User: What surface does this minibinder cover on its target, a DUF2452 domain-containing protein from Methylotuvimicrobium?

Target sequence: MSSHGQSPNPQGKGLLPVLDALYSVTRGLNVPAKPLNRIADELFTSLFVLSSAIKFKPVLGQCYWLYRKPDGYRLSLIAPEQWPEAQSGLYVGQCELQNDLTWSLELSEGCLGNSVLMVEIARQREDFDRQLQVVDCIEDALPTYSETLPFYARVLASGLACSLGQSMYKRGITGLSYNQIQRREIANL

Starting binder sequence: MKEKYIKMLKEALEMFKEQVKSVEKDGMSPKDRKEELKNIFEEFEEQLEFLIFMLEKEEEEEQ

Structure prediction before any mutation:
């Protein structure tokens, strides 16, 4: 009767295939130590892109385009010169999945000139910075596994955590709070 | 004119084929596979709807 009480995968359903895909993507991953400000910038940008609707498998080194629609952000295979705005939504910027599994985002001229959108993005960055400053250990700001995300989004979020976690480890800041790291950075100046 | 849309359609089709191949090759649960295939079909459908829209717009402008 108690056969329902135990899962062969106690960490959650579907974790083993994600771990297998993660090993494939992270094999040979060797990222540098990075100062906290660079880690924060890359983490925010990557989480911002990964929070969008992604309906395909992103490829390392490929460019994609981010759009803002009434119901949220969407990552697209179609460049803005190919879309009328009514169908694509507001063009936010060009993304790239980088070899270290972080995302870059270059905001478009249209986005930079859109005060409502820029305020929205700035508020999200402020919320992120607040969270970064209150975690007990800096690595607690890294994304955790979520069963509710699509498969490739789960793999990429885990890959991001692996990449920036490695940078934190090599920087020697693992286990430290934001304030402890800042004090160390000032002392080393 | 016509060559532009043929090129865009060929690119969309090639992307679709590569995406389906990846979903079939990558290890994932049947539930995850079904969801990722659904996503890829929706993305491809959107590309086709856009191309159809552009072709219809061009035809109207020529009349």
């Amino acid at each position: 009767m108690s056969s329902h009480g135990q899962s062969p995968n106690p960490q959650g359903k579907g974790l083993l295939p994600v771990l297998d895909a993660l090993y494939s993507v992270t094999r040979g991953l060797n990222v540098p130590a990075k100062p906290l400000n660079r880690i924060a910038d890359e983490l925010f940008t990557s989480l911002f892109v990964l929070s969008s609707a992604i309906k395909f498998k992103p490829v390392l080194g490929q460019c994609y385009w981010l759009y803002r629609k009434p119901d949220g952000y969407r990552l697209s295979l179609i460049a803005p010169e190919q879309w009328p705005e009514a169908q694509s939504g507001l063009y936010v910027g060009q993304c790239e999945l980088q070899n270290d599994l972080t995302w870059s985002l270059e905001l478009s001229e249209g986005c930079l000139g859109n005060s409502v959108l820029m305020v929205e993005i700035a508020r999200q960055r402020e919320d992120f910075d607040r969270q970064l400053q209150v975690v007990d250990c800096i690595e607690d700001a890294l994304p955790t596994y979520s069963e509710t995300l699509p498969f490739y989004a789960r793999v990429l979020a885990s890959g991001l955590a692996c990449s920036l976690g490695q940078s934190m480890y090599k920087r020697g800041i693992t286990g430290l709070s934001y304030n402890q790291i800042q004090r160390r950075e000032i002392a080393n100046l | 004119m016509k060559e532009k849309y043929i090129k865009m359609l060929k690119e969309a089709l090639e992307m679709f084929k590569e995406q389906v191949k990846s979903v079939e090759k990558d290890g994932m649960s049947p539930k995850d596979r079904k969801e990722e295939l659904k996503n890829i079909f929706e993305e491809f459908e959107e590309q086709l709807e856009f191309l159809i829209f552009m072709l219809e717009k061009e035809e109207e402008e020529e009349q």

Expert: It covers a stretch with an aromatic patch at either end. On the target, Phe151 and Tyr152 form one, and Trp83 anchors the other alongside Leu77, Ile78 and Pro84. Lys55, Lys57, Lys69, Arg74 and Arg154 supply positive charge, which acidic side chains meet from the binder's two helices and connecting loop. The structures and binding effects here are all computed, and none is measured.

User: With the starting design as the running best, is the p.Val23Ala mutant going to bind the target worse?

Expert: Yes, it is predicted to bind worse. Val23, in the binder's first helix, rests against target Tyr152, whereas alanine hardly reaches it. The backbone of binder Ser22 gains a hydrogen bond to that tyrosine, but this apparently cannot replace the nonpolar contact. Valine stays.

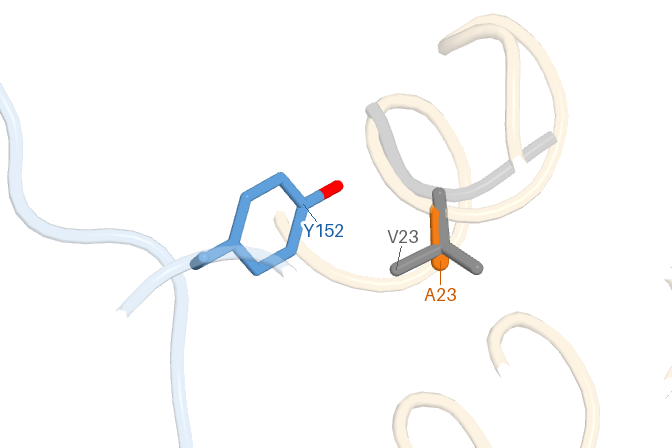
The p.Val23Ala swap beside target Tyr152, with the old side chain gray, the new one orange and target residues blue. Here and below, any dashes link polar atoms that lie close in one sampled model; the text counts only contacts that most of the models share.

User: Imagine a binder differing from the running best only by p.Met8Leu. How would its affinity compare?

Expert: Predicted affinity is roughly unchanged. Met8, in the first helix, only grazes target Gln82, and leucine makes no lasting contact, so there seems little to lose. Binder Glu43 also lets go of target Leu77, and binder Phe53 of target Pro84, at no evident cost. The swap is not kept.

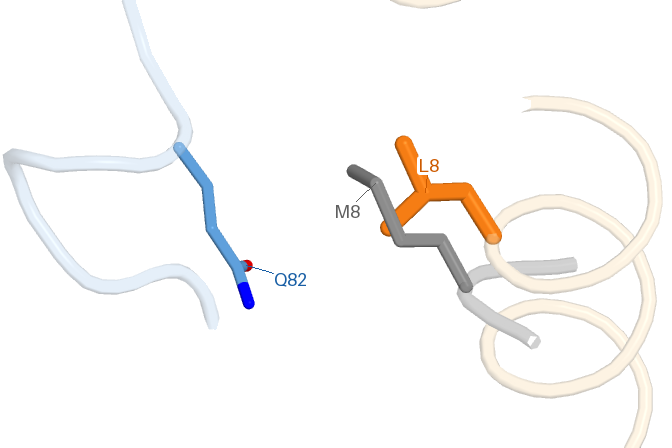
The p.Met8Leu swap near target Gln82.

User: Does p.Met28Ala + p.Glu36Lys + p.Gln47Val improve binding, or is it a liability?

Expert: It is a large predicted liability and is dropped. In the running best, loop residue Met28 and second-helix Glu36 both lie against target Phe151 and Tyr152, with Glu36 also hydrogen bonding to their backbone. Binder Gln47 touches target Ile78. The mutant has no reliable placement, so its contacts are unknown. Alanine plausibly leaves the aromatic rings uncovered, and lysine cannot accept hydrogen bonds as glutamate does, but the blame cannot be divided.

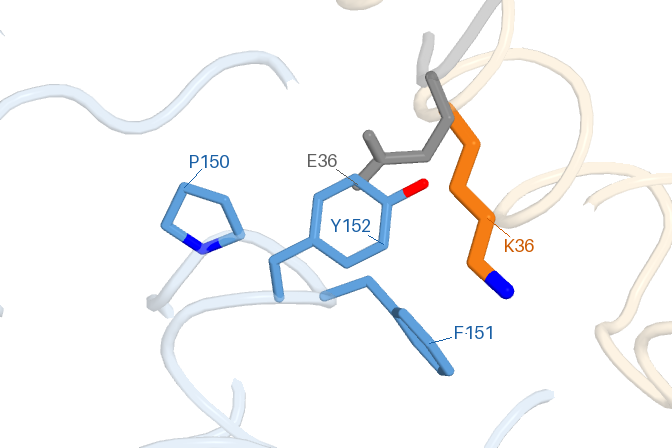
The p.Glu36Lys swap beside target Pro150, Phe151 and Tyr152.

User: I'm thinking about p.Glu43Arg + p.Glu46Lys + p.Phe50Leu. Worth it?

Expert: Probably not, as binding is predicted to fall sharply. Along the binder's second helix, Glu43 forms a salt bridge with target Arg74 and touches Leu77, while Glu46 pairs with target Lys69 and Arg74 and touches Trp83. Binder Phe50 covers target Gln82, Trp83 and Pro84. How the mutant would sit is uncertain, but two new positive charges facing a positive patch suggest repulsion. Leucine's share is unknown, and none of these swaps is kept.

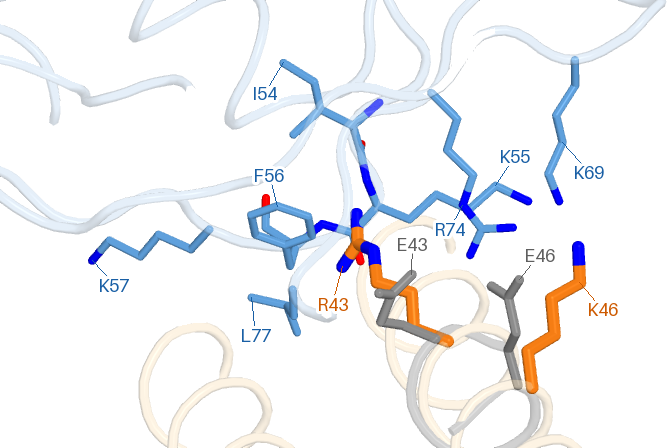
The p.Glu43Arg + p.Glu46Lys swaps, laid onto the earlier design's pose, near target Lys69, Arg74 and Leu77.

User: If you tried p.Asn39Ile + p.Glu42Arg + p.Glu43Ala, what would you anticipate?

Expert: A steep predicted decline, leaving the running best unchanged. In the second helix, Asn39 lies against target Lys55, Glu42 forms a salt bridge with that lysine, and Glu43 pairs with target Arg74. No dependable arrangement emerges for the mutant. Removing two acids and putting arginine near Lys55 could explain the loss, though isoleucine's effect cannot be separated.

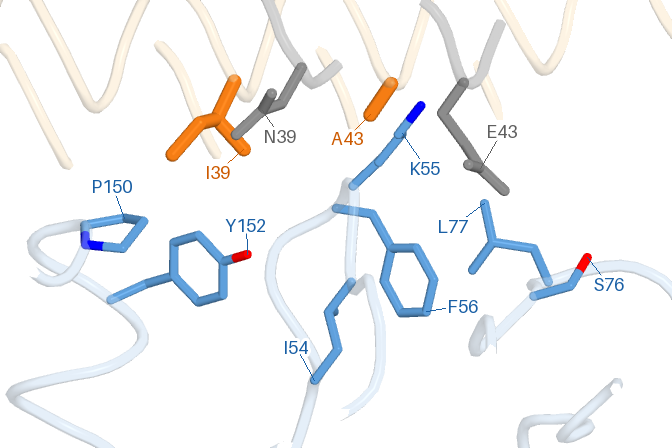
The p.Asn39Ile + p.Glu43Ala swaps near target Lys55, Phe56 and Leu77.

User: Is p.Asp32Asn + p.Glu36Ala + p.Gln47Arg an upgrade or a downgrade?

Expert: A large downgrade in predicted binding, so it is discarded. Asp32, early in the second helix, touches target Phe151 and forms a salt bridge with Arg154. Asparagine lacks that charge, alanine lacks Glu36's means of bonding to the target backbone, and arginine puts a charge where Gln47 meets the target's nonpolar Ile78. Any of these could contribute, and the complex is too uncertain to show new contacts.

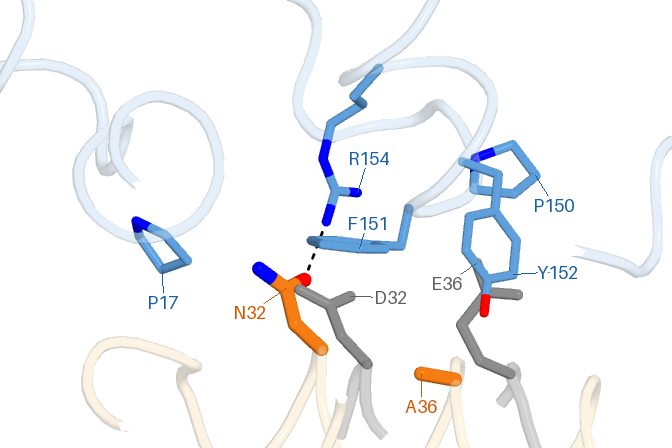
The p.Asp32Asn + p.Glu36Ala swaps near target Phe151, Tyr152 and Arg154.

User: Is p.Met8Leu + p.Met15Arg + p.Phe53Gln going to bind worse?

Expert: No, about equally well in the prediction. Leu8 skims target Gln82 as methionine does. In the first helix, Arg15 preserves Met15's contact with target Leu77, presumably through its long carbon stem. Near the second helix's end, Gln53 trades phenylalanine's contacts with target Pro84 and Gln87 for a hydrogen bond to Gln87. Binder Glu43 loses touch with Leu77. These positions look tolerant, but the starting design remains the running best.

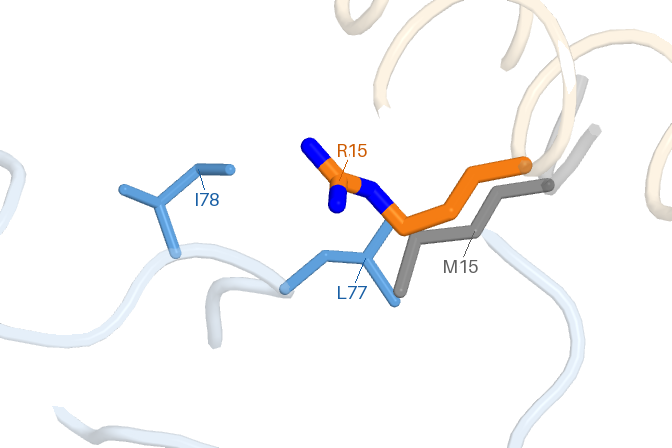
The p.Met15Arg swap beside target Leu77 and Ile78.

User: Suppose the only differences are p.Glu36Ile + p.Glu42Met + p.Phe53Tyr. How does affinity compare?

Expert: Predicted affinity is lower, and the mutant is set aside. Binder Ile36 touches target Lys55, Phe56 and Tyr152 but loses glutamate's backbone hydrogen bonds. Met42 gives up the salt bridge to Lys55, and neither it nor Tyr53 holds a target contact. Binder Ser22 gains a hydrogen bond to target Lys57, and binder Ile40 meets target Phe56. The gains probably fail to repay the lost polar pairings, though no swap is isolated.

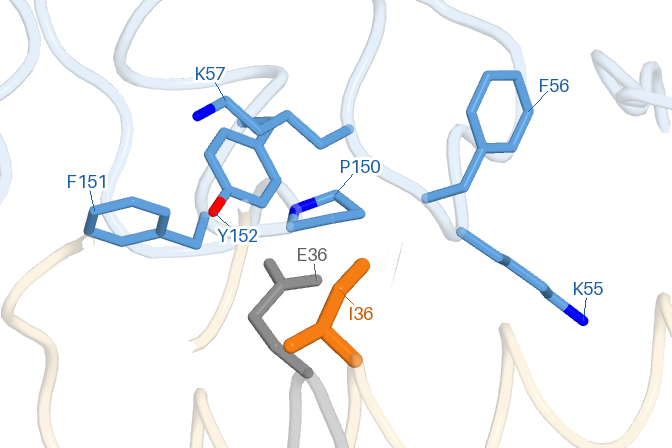
The p.Glu36Ile swap among target Lys55, Phe56, Phe151 and Tyr152.

User: Does p.Glu11Phe + p.Val23Ile + p.Phe53Gln help binding or hurt it?

Expert: It is predicted to help, and all three swaps enter the running best. In the first helix, Glu11 has no stable partner, whereas phenylalanine reaches target Ile78. Ile23 maintains valine's contact with target Tyr152, and Gln53 only brushes target Gln87. Elsewhere, binder Ser22, Asp26 and Gln47 gain contacts with target Lys57, Tyr152 and Trp83 respectively. Binder Glu43, Glu46 and Phe50 lose theirs with target Leu77, Trp83 and Gln82. Extra nonpolar coverage is a plausible cause, but the credit belongs to the set.

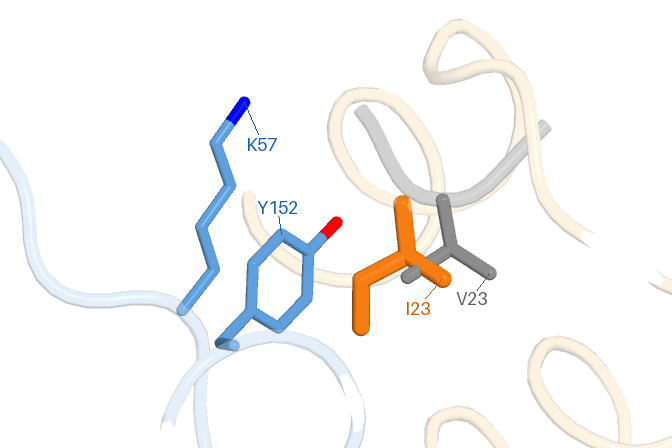
The p.Val23Ile swap near target Lys57 and Tyr152.

User: Is p.Gly27Pro + p.Asn39Leu + p.Phe50Val worth making?

Expert: Probably not, since predicted binding drops far below the running best, which stands. Gly27, in the binder's loop, lightly touches target Pro17 and Phe151. Binder Asn39 meets target Lys55, and binder Phe50 meets target Pro84 and Gln87. The mutant cannot be placed with confidence, so contacts offer no explanation. Proline might distort a turn that relies on glycine's flexibility, but that is conjecture.

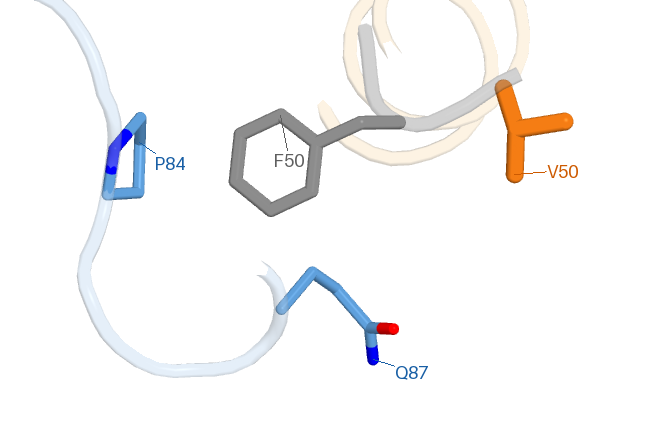
The p.Phe50Val swap, laid onto the earlier design's pose, near target Pro84 and Gln87.

User: What would you anticipate from p.Lys57Glu in the binder?

Expert: Essentially no change in predicted binding. The binder's own Lys57 lies late in the second helix, and neither it nor glutamate engages the target consistently. Reversing a charge seems to matter little without a partner nearby. Lysine stays.

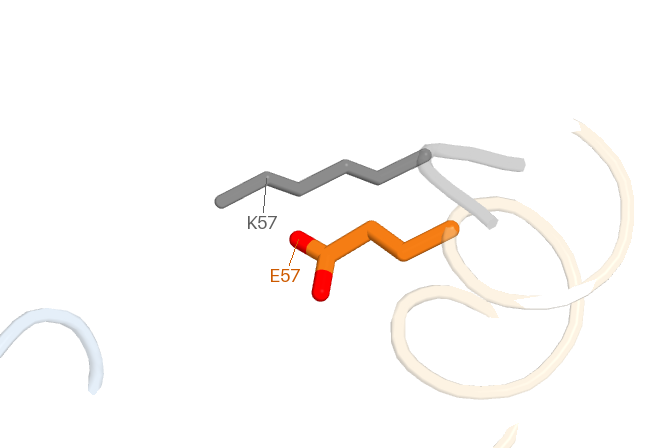
The binder's p.Lys57Glu swap, with no target residue close enough to draw.

User: Is p.Phe50Ala an upgrade or a downgrade?

Expert: Neither, as the prediction is a sideways move. Alanine loses phenylalanine's contacts with target Pro84 and Gln87, while binder Met54 settles against target Trp83, perhaps compensating. The ring appears dispensable, so merely losing it is unlikely to explain the earlier mutants with leucine or valine here. The swap is not adopted.

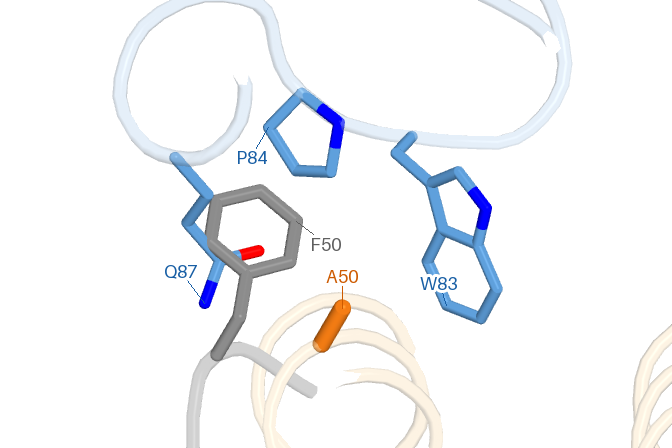
The p.Phe50Ala swap near target Trp83, Pro84 and Gln87.

User: Will p.Glu18Gln + p.Ser22Phe + p.Phe50Ile bind worse?

Expert: No, it is predicted to bind better and becomes the running best. In the first helix, position 18 has no regular partner as either residue. Phe22 exchanges serine's hydrogen bond to target Lys57 for packing against Lys57 and Val59, and its backbone bonds to target Tyr152, although binder Ile23 loses contact with that tyrosine. Ile50 rests on target Trp83 instead of Pro84 and Gln87. Both new hydrophobic side chains find nonpolar surface, which may explain the gain, but their shares are unknown.

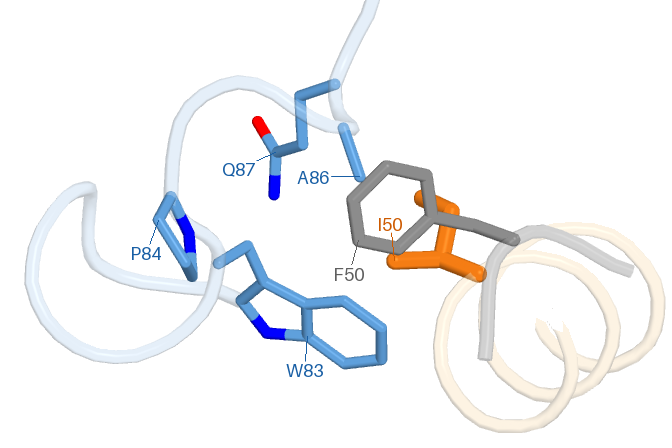
The p.Phe50Ile swap near target Trp83, Pro84 and Gln87.

User: Imagine changing the running best only by p.Asn39Leu. How would affinity compare?

Expert: Predicted affinity is higher, and the swap is carried forward. Leucine retains asparagine's contact with target Lys55 and adds Pro150, probably suiting the lysine's carbon stem and the proline ring. Farther away, binder Lys4 and Tyr5 meet target Pro84, and binder Met8 meets target Ile78. The earlier loss involving this leucine may therefore reflect its companion swaps or the different background.

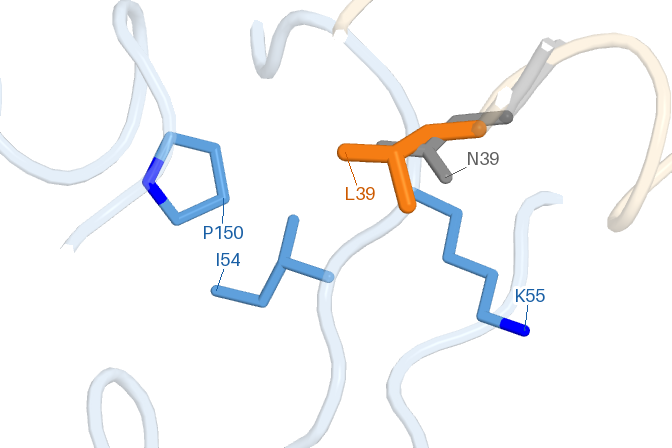
The p.Asn39Leu swap beside target Ile54, Lys55 and Pro150.

User: Is p.Met8Leu + p.Phe22Tyr + p.Lys31Glu an improvement or a liability?

Expert: Neither, it is predicted to be neutral and is not kept. Leu8 preserves methionine's contacts with target Ile78 and Trp83 and adds Gln82. Tyr22 reproduces phenylalanine's contacts, and position 31, in the second helix, stays unengaged. Binder Glu35 gains target Pro150 while binder Gln47 loses target Trp83, so the interface seems to break even.

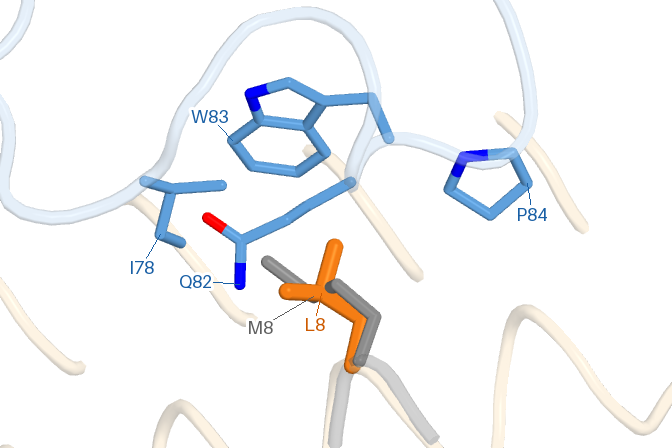
The p.Met8Leu swap near target Ile78, Gln82, Trp83 and Pro84.

User: Which design is best overall?

Expert: The one carrying p.Glu11Phe + p.Glu18Gln + p.Ser22Phe + p.Val23Ile + p.Asn39Leu + p.Phe50Ile + p.Phe53Gln. It is predicted to bind far better than the start, with a confidently modelled interface.

Its sequence: MKEKYIKMLKFALEMFKQQVKFIEKDGMSPKDRKEELKLIFEEFEEQLEILIQMLEKEEEEEQ

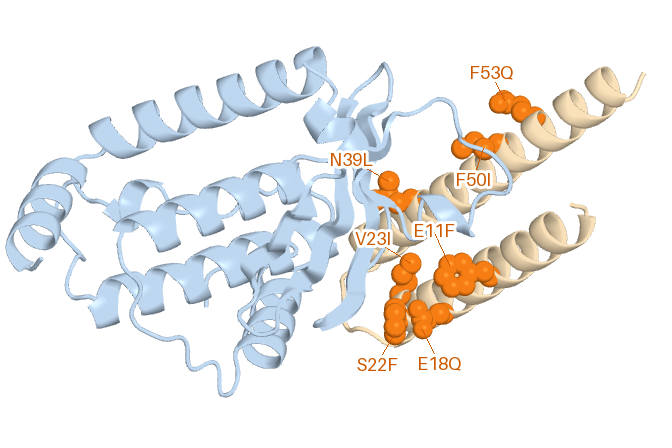
The whole final complex, with the target pale blue, the binder pale orange and side chains that differ from the start as orange spheres.

User: So what does this target want from a binder?

Expert: The predictions favor nonpolar coverage around retained acids. Binder Asp26, Asp32, Glu42 and Glu46 pair with target Lys57, Arg154, Lys55 and the Lys69/Arg74 patch respectively. Binder Glu36 bonds to the backbone of target Phe151 and Tyr152, with binder Met28 covering those residues. Binder Gln19, never swapped, bonds to the backbone of target Lys57.

Among the binder's hydrophobic positions, leucine at 39 has the clearest support because it helps on its own. Phe11 against target Ile78, an aromatic at 22 against target Lys57 and Val59, and Ile50 against target Trp83 are favored as parts of combinations. Binder Met8, Gln47, Leu51 and Met54 also surround that tryptophan.

The predictions argue against shrinking binder position 23 to alanine. With less certainty, since the swaps come in groups, they also argue against proline at 27 and against removing or reversing the acids at 32, 36, 42, 43 and 46.